Researcher: The target is a bacterial N-acetyltransferase: MSEPFIYSITEALRDGTRILIRAIRPEDKPLLLKHFHSLSERSIYYRFFGHKRSLEQADLRGLTELDFVNHVGLAATIETEGTERFIGVGRYLRGVDEAAAEVAFAVLDEFQGRGIGTILLHHLAQIARRQGINKFAAYVMGDNHQMLEVFANSGFRTHDRYDAGTVRVTLDLADSPKDSRQ

The starting minibinder is: MRRERIRREAREFIRWAVEKGLFLIFFIIFRYAAKSEDYSEEERERFRDVLREFRRFKRRVER

This is the structural model for those sequences.
């Protein structure tokens, strides 16, 4: 019934650091949990879940057991002494308009500004285009200049819509702007 | 302690989630949680209230 989605590409950062961009798998729950804890301040989250202190198995199932049709997720990973670590995650969720998807990224602070968000965006866009998706949308704080630069410099045509300090960025995926000689 | 407080807290949470790049992740989490038998019906109702605020946020920014 469900075939595992296989996606695994080695990329190099400008400093020569090699990273792996790969599909998130069900067995990645511990790695994703560790990545999540490195990103978020936990206190505000608990208001809605009572005395819960971490993501539960049901939450992790939703974030790792992906159909790769409506919900696609890629991890950027590094390996140190045989131990893999998530340093970034990119996802999209297909919308009611099946030609559009909402996209988001979470890159560890110490790895920001090194092109990982751009790498994840381009891989997600490749997958999305093969599935008939021609538009990404993202919701970003207007003062998140680094993420806004990722979208602005992606090579995709963008359209921004501002509301109360939040920007909705729409990316047109129909063309292949990645071809630098085009 | 009621619906109004939950909605105000959800709006604060959503702003924080956007700031941290976690908006979509938490939208997914709450979608799963609202349908999960792991949570009580009272908890699931709270999650549905939060999801309504996520959808309002998206509608507001979209148009």
């Amino acid at each position: 019934m469900s075939e595992p989605f296989i996606y695994s590409i080695t990329e190099a950062l400008r400093d020569g650091t090699r990273i792996l961009i790969r599909a998130i798998r069900p067995e990645d729950k511990p790695l994703l949990l560790k990545h999540f804890h490195s990103l978020s301040e936990r206190s505000i989250y608990y208001r809605f879940f009572g005395h819960k202190r971490s993501l539960e198995q049901a939450d992790l199932r939703g974030l790792t057991e992906l159909d790769f049709v409506n919900h696609v997720g890629l991890a950027a990973t590094i390996e140190t002494e045989g131990t893999e670590r998530f340093i970034g995650v990119g996802r999209y969720l297909r919308g009611v308009d099946e030609a559009a998807a909402e996209v988001a990224f979470a890159v560890l602070d110490e790895f920001q500004g090194r092109g990982i968000g751009t790498i994840l965006l381009h891989h997600l866009a490749q997958i999305a285009r093969r599935q008939g998706i021609n538009k990404f949308a993202a919701y970003v704080m207007g003062d998140n200049h680094q993420m806004l630069e990722v979208f602005a410099n992606s090579g995709f045509r963008t359209h921004d819509r501002y509301d109360a300090g939040t920007v909705r960025v729409t990316l047109d995926l129909a063309d292949s702007p990645k071809d630098s000689r085009q | 302690m009621r619906r109004e407080r939950i909605r105000r807290e959800a709006r604060e949470f959503i702003r924080w989630a956007v700031e941290k790049g976690l908006f979509l992740i938490f939208f997914i989490i709450f979608r799963y949680a609202a349908k999960s038998e792991d949570y009580s019906e009272e908890e699931r109702e709270r999650f549905r209230d939060v999801l309504r605020e996520f959808r309002r946020f998206k509608r507001r920014v979209e148009r």

Modeller: All structures and outcomes here are computed, and none has been checked by experiment.

Researcher: Val61, in binder helix 3, touches target Tyr139, Thr166 and Arg168. What does p.Val61Met do?

Modeller: The modelled interface improves, making this the incumbent. Methionine also reaches target Asp163 and Val167. That extra packing probably outweighs binder Glu62 losing its hydrogen bond to target Tyr139 and salt bridge to Arg168.

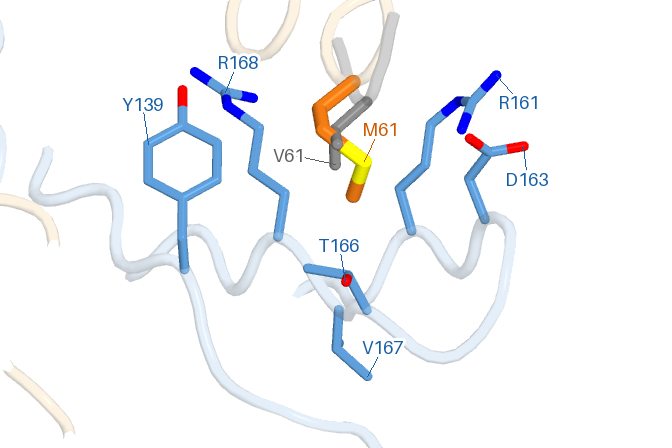
p.Val61Met near target Tyr139, Thr166 and Arg168, with the old side chain gray, the new orange and target residues blue. In every panel, a dashed line is a polar contact in that particular model; a bond that most other predictions lack is treated as absent in the text.

Researcher: And p.Glu19Gln/p.Val50Tyr/p.Glu62Arg? The old residues rest against target Met141, Phe48 and Arg168, respectively.

Modeller: Together they are predicted to be helpful, and all carry forward. Gln19 keeps its contact, Tyr50 only grazes its partner, and Arg62 brings like charge near target Arg168. These contacts don't explain the gain.

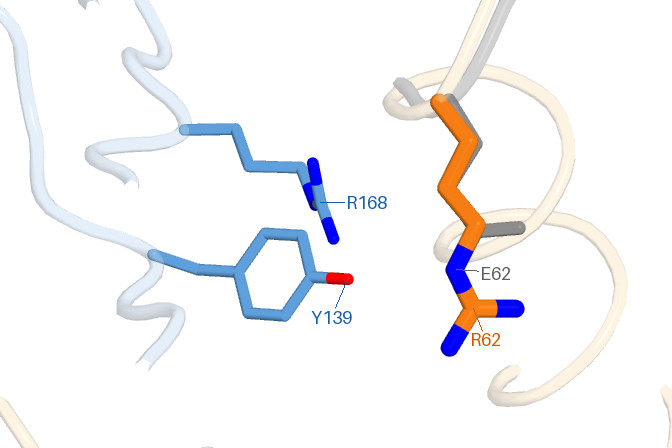
p.Glu62Arg beside target Tyr139 and Arg168.

Researcher: What about p.Leu24Tyr/p.Ile29Ala/p.Arg60Phe? In helix 2, Leu24 lies on target strand residues including Leu93 and Ala104, and Ile29 on Asp59 and Leu63. Binder Arg60 pairs with target Asp163.

Modeller: Predicted affinity falls sharply, with no reliable placement of the binder. Crowding, lost packing or the missing salt bridge could each contribute.

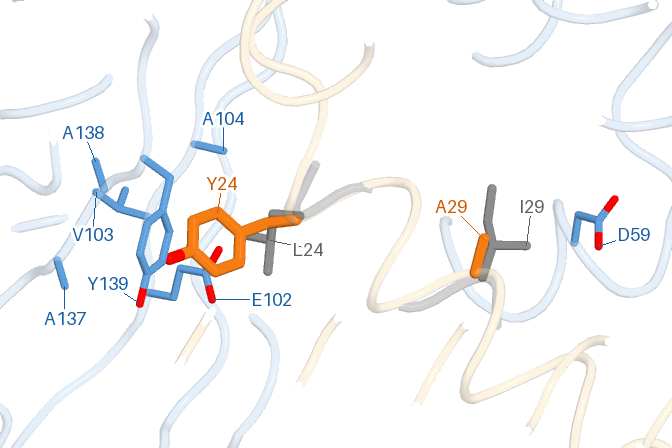
p.Leu24Tyr/p.Ile29Ala overlaid on the incumbent's pose, near target Asp59, Glu102 and Ala104.

Researcher: Binder Arg31 just brushes target Leu93. Does p.Arg31Ser matter?

Modeller: It is predicted to be harmless, but the incumbent stays. Serine makes no lasting contact, suggesting this position contributes little.

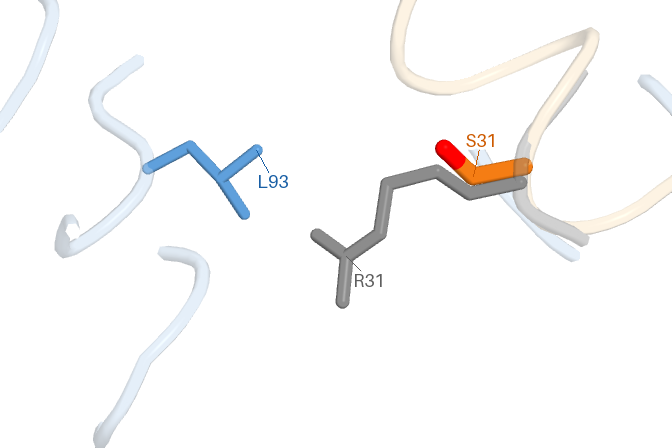
p.Arg31Ser near target Leu93.

Researcher: Met61 sits among target Tyr139, Asp163 and Thr166 to Arg168. How does p.Met61Lys fare?

Modeller: It is expected to hurt. Lysine gains a salt bridge to target Asp163 and a hydrogen bond to Thr166, but loses packing on Thr166 and Val167. The site seems to prefer a long, uncharged side chain.

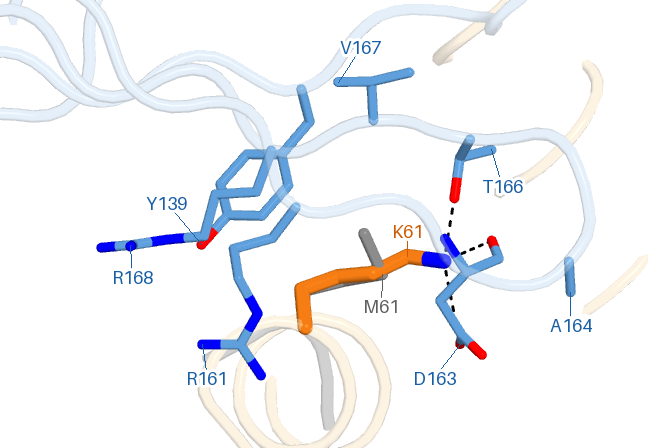
p.Met61Lys among target Tyr139, Asp163, Thr166 and Arg168.

Researcher: And p.Ile29Gly/p.Arg31Leu, where Ile29 meets target Asp59 and Leu63, and Arg31 skims Leu93?

Modeller: The pair is predicted to destabilize the complex severely, leaving no dependable pose. Since position 31 tolerates serine, glycine is the likelier cause: it removes packing and tends to loosen helices.

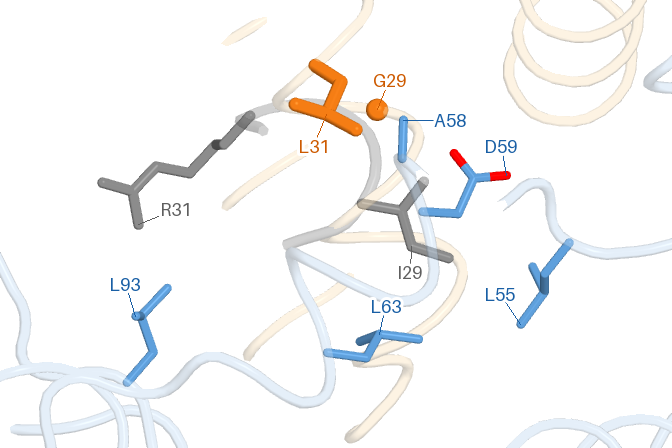
p.Ile29Gly/p.Arg31Leu overlaid on the incumbent's pose, near target Asp59, Leu63 and Leu93.

Researcher: What of p.Phe13Trp/p.Leu24Trp/p.Ser36Thr? Phe13 contacts target Phe48 and Phe49, Leu24 the strands, and loop residue Ser36 grazes target Ala58 and Arg61.

Modeller: The modelled interface deteriorates badly, and the binding position becomes uncertain. Either tryptophan may be too bulky, though neither is isolated.

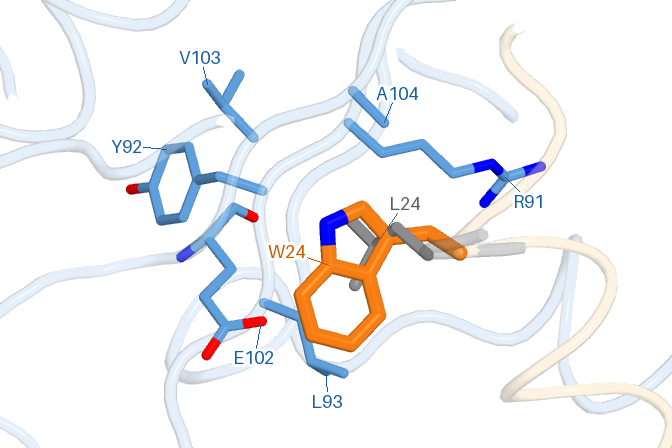
p.Leu24Trp with target Arg91, Leu93, Glu102 and Ala104.

Researcher: Glu12, in binder helix 1, lightly touches target Phe48. What follows from p.Glu12Ile?

Modeller: Predicted affinity holds level, so the incumbent remains. Isoleucine finds no stable partner, and its hydrophobicity apparently goes unused.

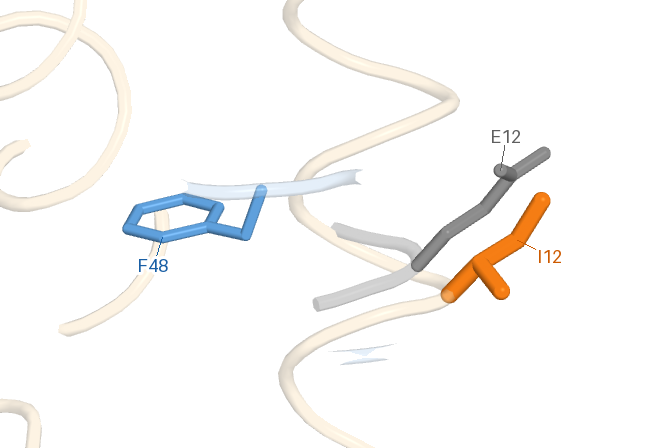
p.Glu12Ile near target Phe48.

Researcher: Consider p.Ile25Asp/p.Lys58Arg. Ile25 touches target Leu63, while Lys58 pairs with target Glu102 and leans on Tyr139.

Modeller: This design is predicted to stabilize the complex and becomes the incumbent. Asp25 keeps target Leu63, adds Phe36 and forms a salt bridge with Arg91, while Arg58 preserves lysine's contacts. Binder Lys20 also hydrogen-bonds to target Leu39's backbone. The new charge pair plausibly helps, but the mutations' effects can't be separated.

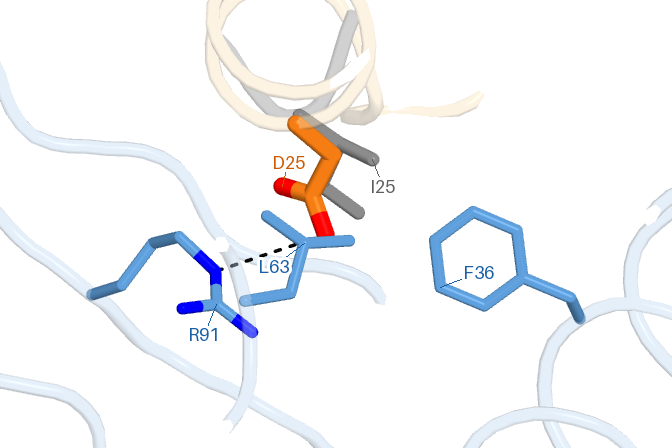
p.Ile25Asp with target Phe36, Leu63 and Arg91.

Researcher: And p.Val18Ile/p.Phe26Glu? Val18 lies along target Tyr139 to Met141, and Phe26 against Tyr45, Phe49 and Leu55.

Modeller: The pair is predicted to be harmless and isn't adopted. Ile18 adds target Thr166. Glu26 retains only target Tyr45, but hydrogen-bonds to it, perhaps offsetting the lost packing.

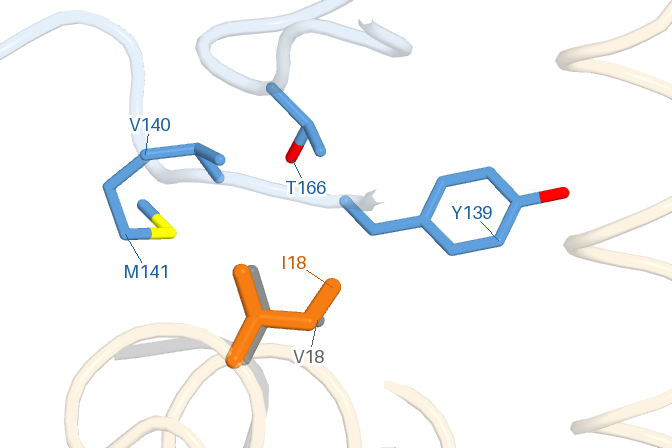
p.Val18Ile beside target Tyr139, Val140, Met141 and Thr166.

Researcher: How about p.Phe26Leu/p.Arg58His, changing that same phenylalanine and the arginine paired with target Glu102?

Modeller: Predicted affinity falls. Leu26 touches only target Phe49, and His58 reaches target Val96 but trades the salt bridge for a hydrogen bond. Either loss could matter.

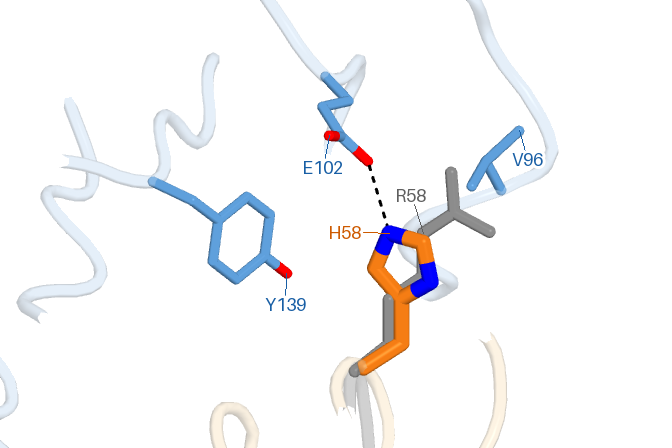
p.Arg58His near target Val96, Glu102 and Tyr139.

Researcher: Loop residue Gly21 skirts target Ala104 to Ala106, and Phe57 covers target Tyr139 and Thr166. What about p.Gly21Val/p.Phe57Val?

Modeller: That is predicted to be harmful. Val21 gains packing on target Phe105, but Val57 scarcely reaches Tyr139. Losing the ring, or straining the loop, may be responsible.

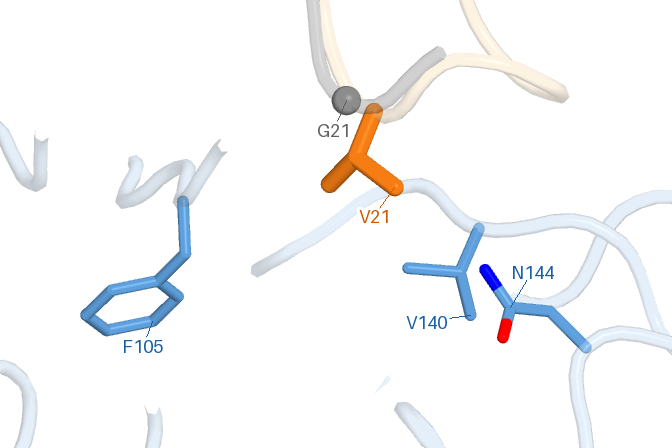
p.Gly21Val near target Phe105, Val140 and Asn144.

Researcher: And p.Gly21Ser/p.Ile29Pro/p.Asp38Glu? Gly21 borders that same strand, Ile29 now meets target Phe36, Leu55 and Leu63, and Asp38 pairs with target Arg61.

Modeller: They are expected to hurt greatly. Ser21 makes only glancing contacts and Glu38 keeps the salt bridge. Pro29 touches target Asp59 but loses Phe36 and Leu55, and may distort helix 2, making it the main suspect.

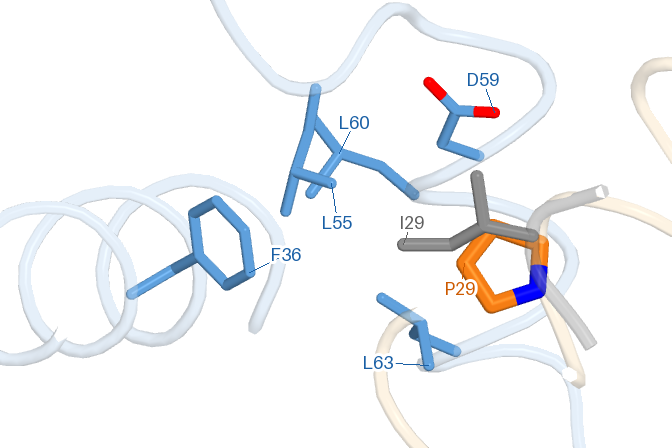
p.Ile29Pro among target Phe36, Leu55, Asp59 and Leu63.

Researcher: What happens with p.Val18Ile/p.Tyr32Asn/p.Ala34Ser? Val18 meets target Tyr139 to Met141, Tyr32 meets target Arg61 and Gly62, and Ala34 has no regular partner.

Modeller: The modelled interface is about as good, and the incumbent stands. Ile18 keeps valine's contacts, Asn32 only grazes target Gly62, and Ser34 stays free. Tyr32's packing seems dispensable.

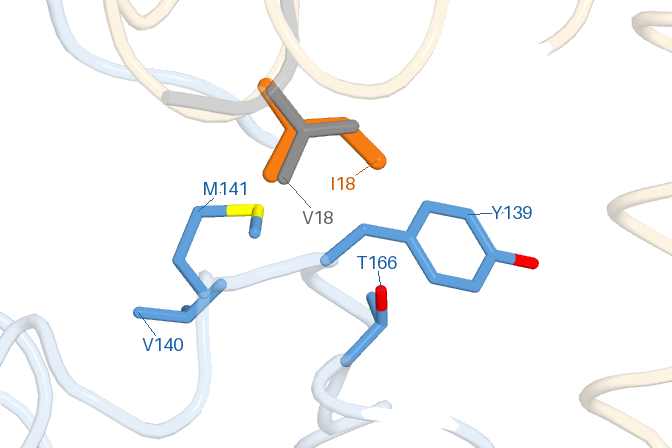
p.Val18Ile with target Tyr139, Val140 and Met141.

Researcher: Binder Tyr39 rests on target Arg53 and hydrogen-bonds to Asp59, while terminal Arg63 makes a backbone hydrogen bond to target Arg161. What does p.Tyr39Glu/p.Arg63Tyr do?

Modeller: Predicted affinity falls steeply, and no convincing pose emerges. Glu39 might repel target Asp59, though Tyr63 could share the blame.

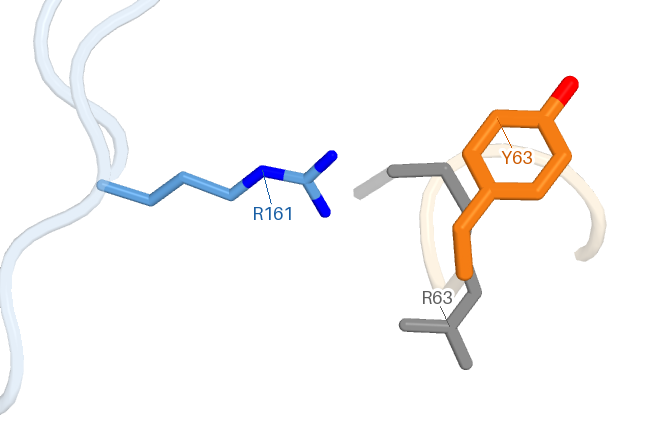
p.Arg63Tyr near target Arg161.

Researcher: And p.Leu24Tyr/p.Phe26Trp? Leu24 spans target Arg91 to Leu93 and Glu102 to Ala104, while Phe26 meets Tyr45, Phe49 and Leu55.

Modeller: The modelled interface deteriorates. Trp26 keeps its partners. Tyr24 hydrogen-bonds to target Glu102 and reaches Tyr139, but loses Arg91, Tyr92 and Val103, suggesting a poorer fit. A pose survives, so Tyr24 alone probably doesn't explain the earlier collapse.

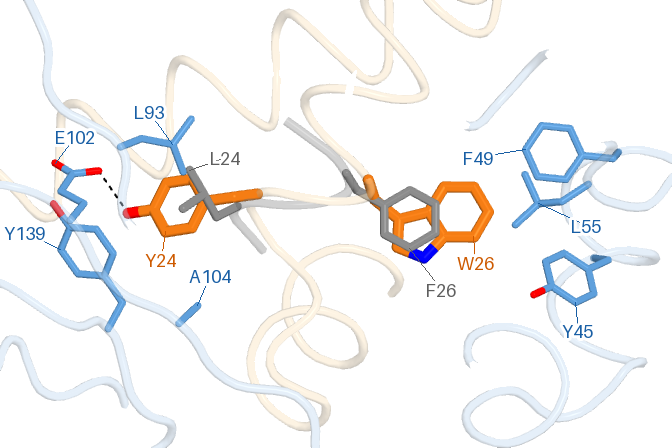
p.Leu24Tyr/p.Phe26Trp with target Tyr45, Phe49, Leu93 and Glu102.

Researcher: What about p.Arg15Lys/p.Phe26Met/p.Phe57Ala? Arg15 touches target Met141, Phe26 the Tyr45 patch, and Phe57 target Tyr139 and Thr166.

Modeller: They are predicted to destabilize the complex. Lys15 keeps its contact, Met26 holds only target Tyr45, and Ala57 hardly reaches Tyr139. Reduced aromatic packing is the likely cost.

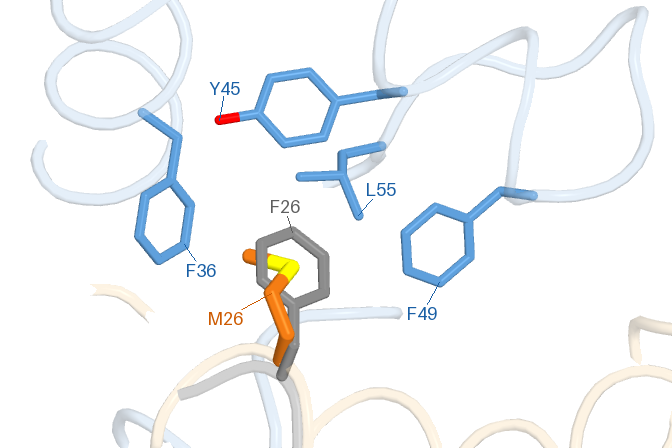
p.Phe26Met near target Phe36, Tyr45, Phe49 and Leu55.

Researcher: Which design comes out best, and what does this target want?

Modeller: The best carries p.Glu19Gln/p.Ile25Asp/p.Val50Tyr/p.Lys58Arg/p.Val61Met/p.Glu62Arg, with a confidently modelled interface far better than the starting one: MRRERIRREAREFIRWAVQKGLFLDFFIIFRYAAKSEDYSEEERERFRDYLREFRRFRRRMRR

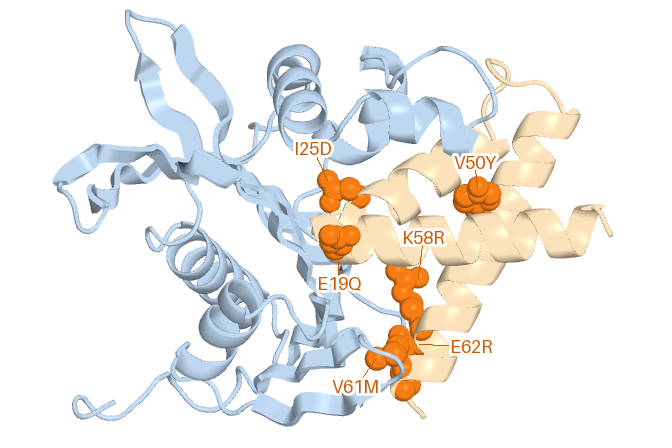
The final complex, target pale blue and binder pale orange, with side chains that differ from the start as orange spheres.

Modeller: In binder helix 2, the predictions favor leucine at 24 against the target's strands, isoleucine at 29 by target Leu63, and aspartate at 25 facing target Arg91. In helix 3, they favor phenylalanine at 57 and methionine at 61 around target Tyr139 and Thr166, with a positive charge at 58 for target Glu102. Binder positions 12, 31, 32 and 34 look tolerant, and 26 accepts glutamate alongside Ile18.

They disfavor lysine at 61, and designs with large rings at 24, small side chains at 57, alanine, glycine or proline at 29, or replacements of Gly21 or Tyr39. Apart from position 61, these preferences rest on combined mutations and are less certain.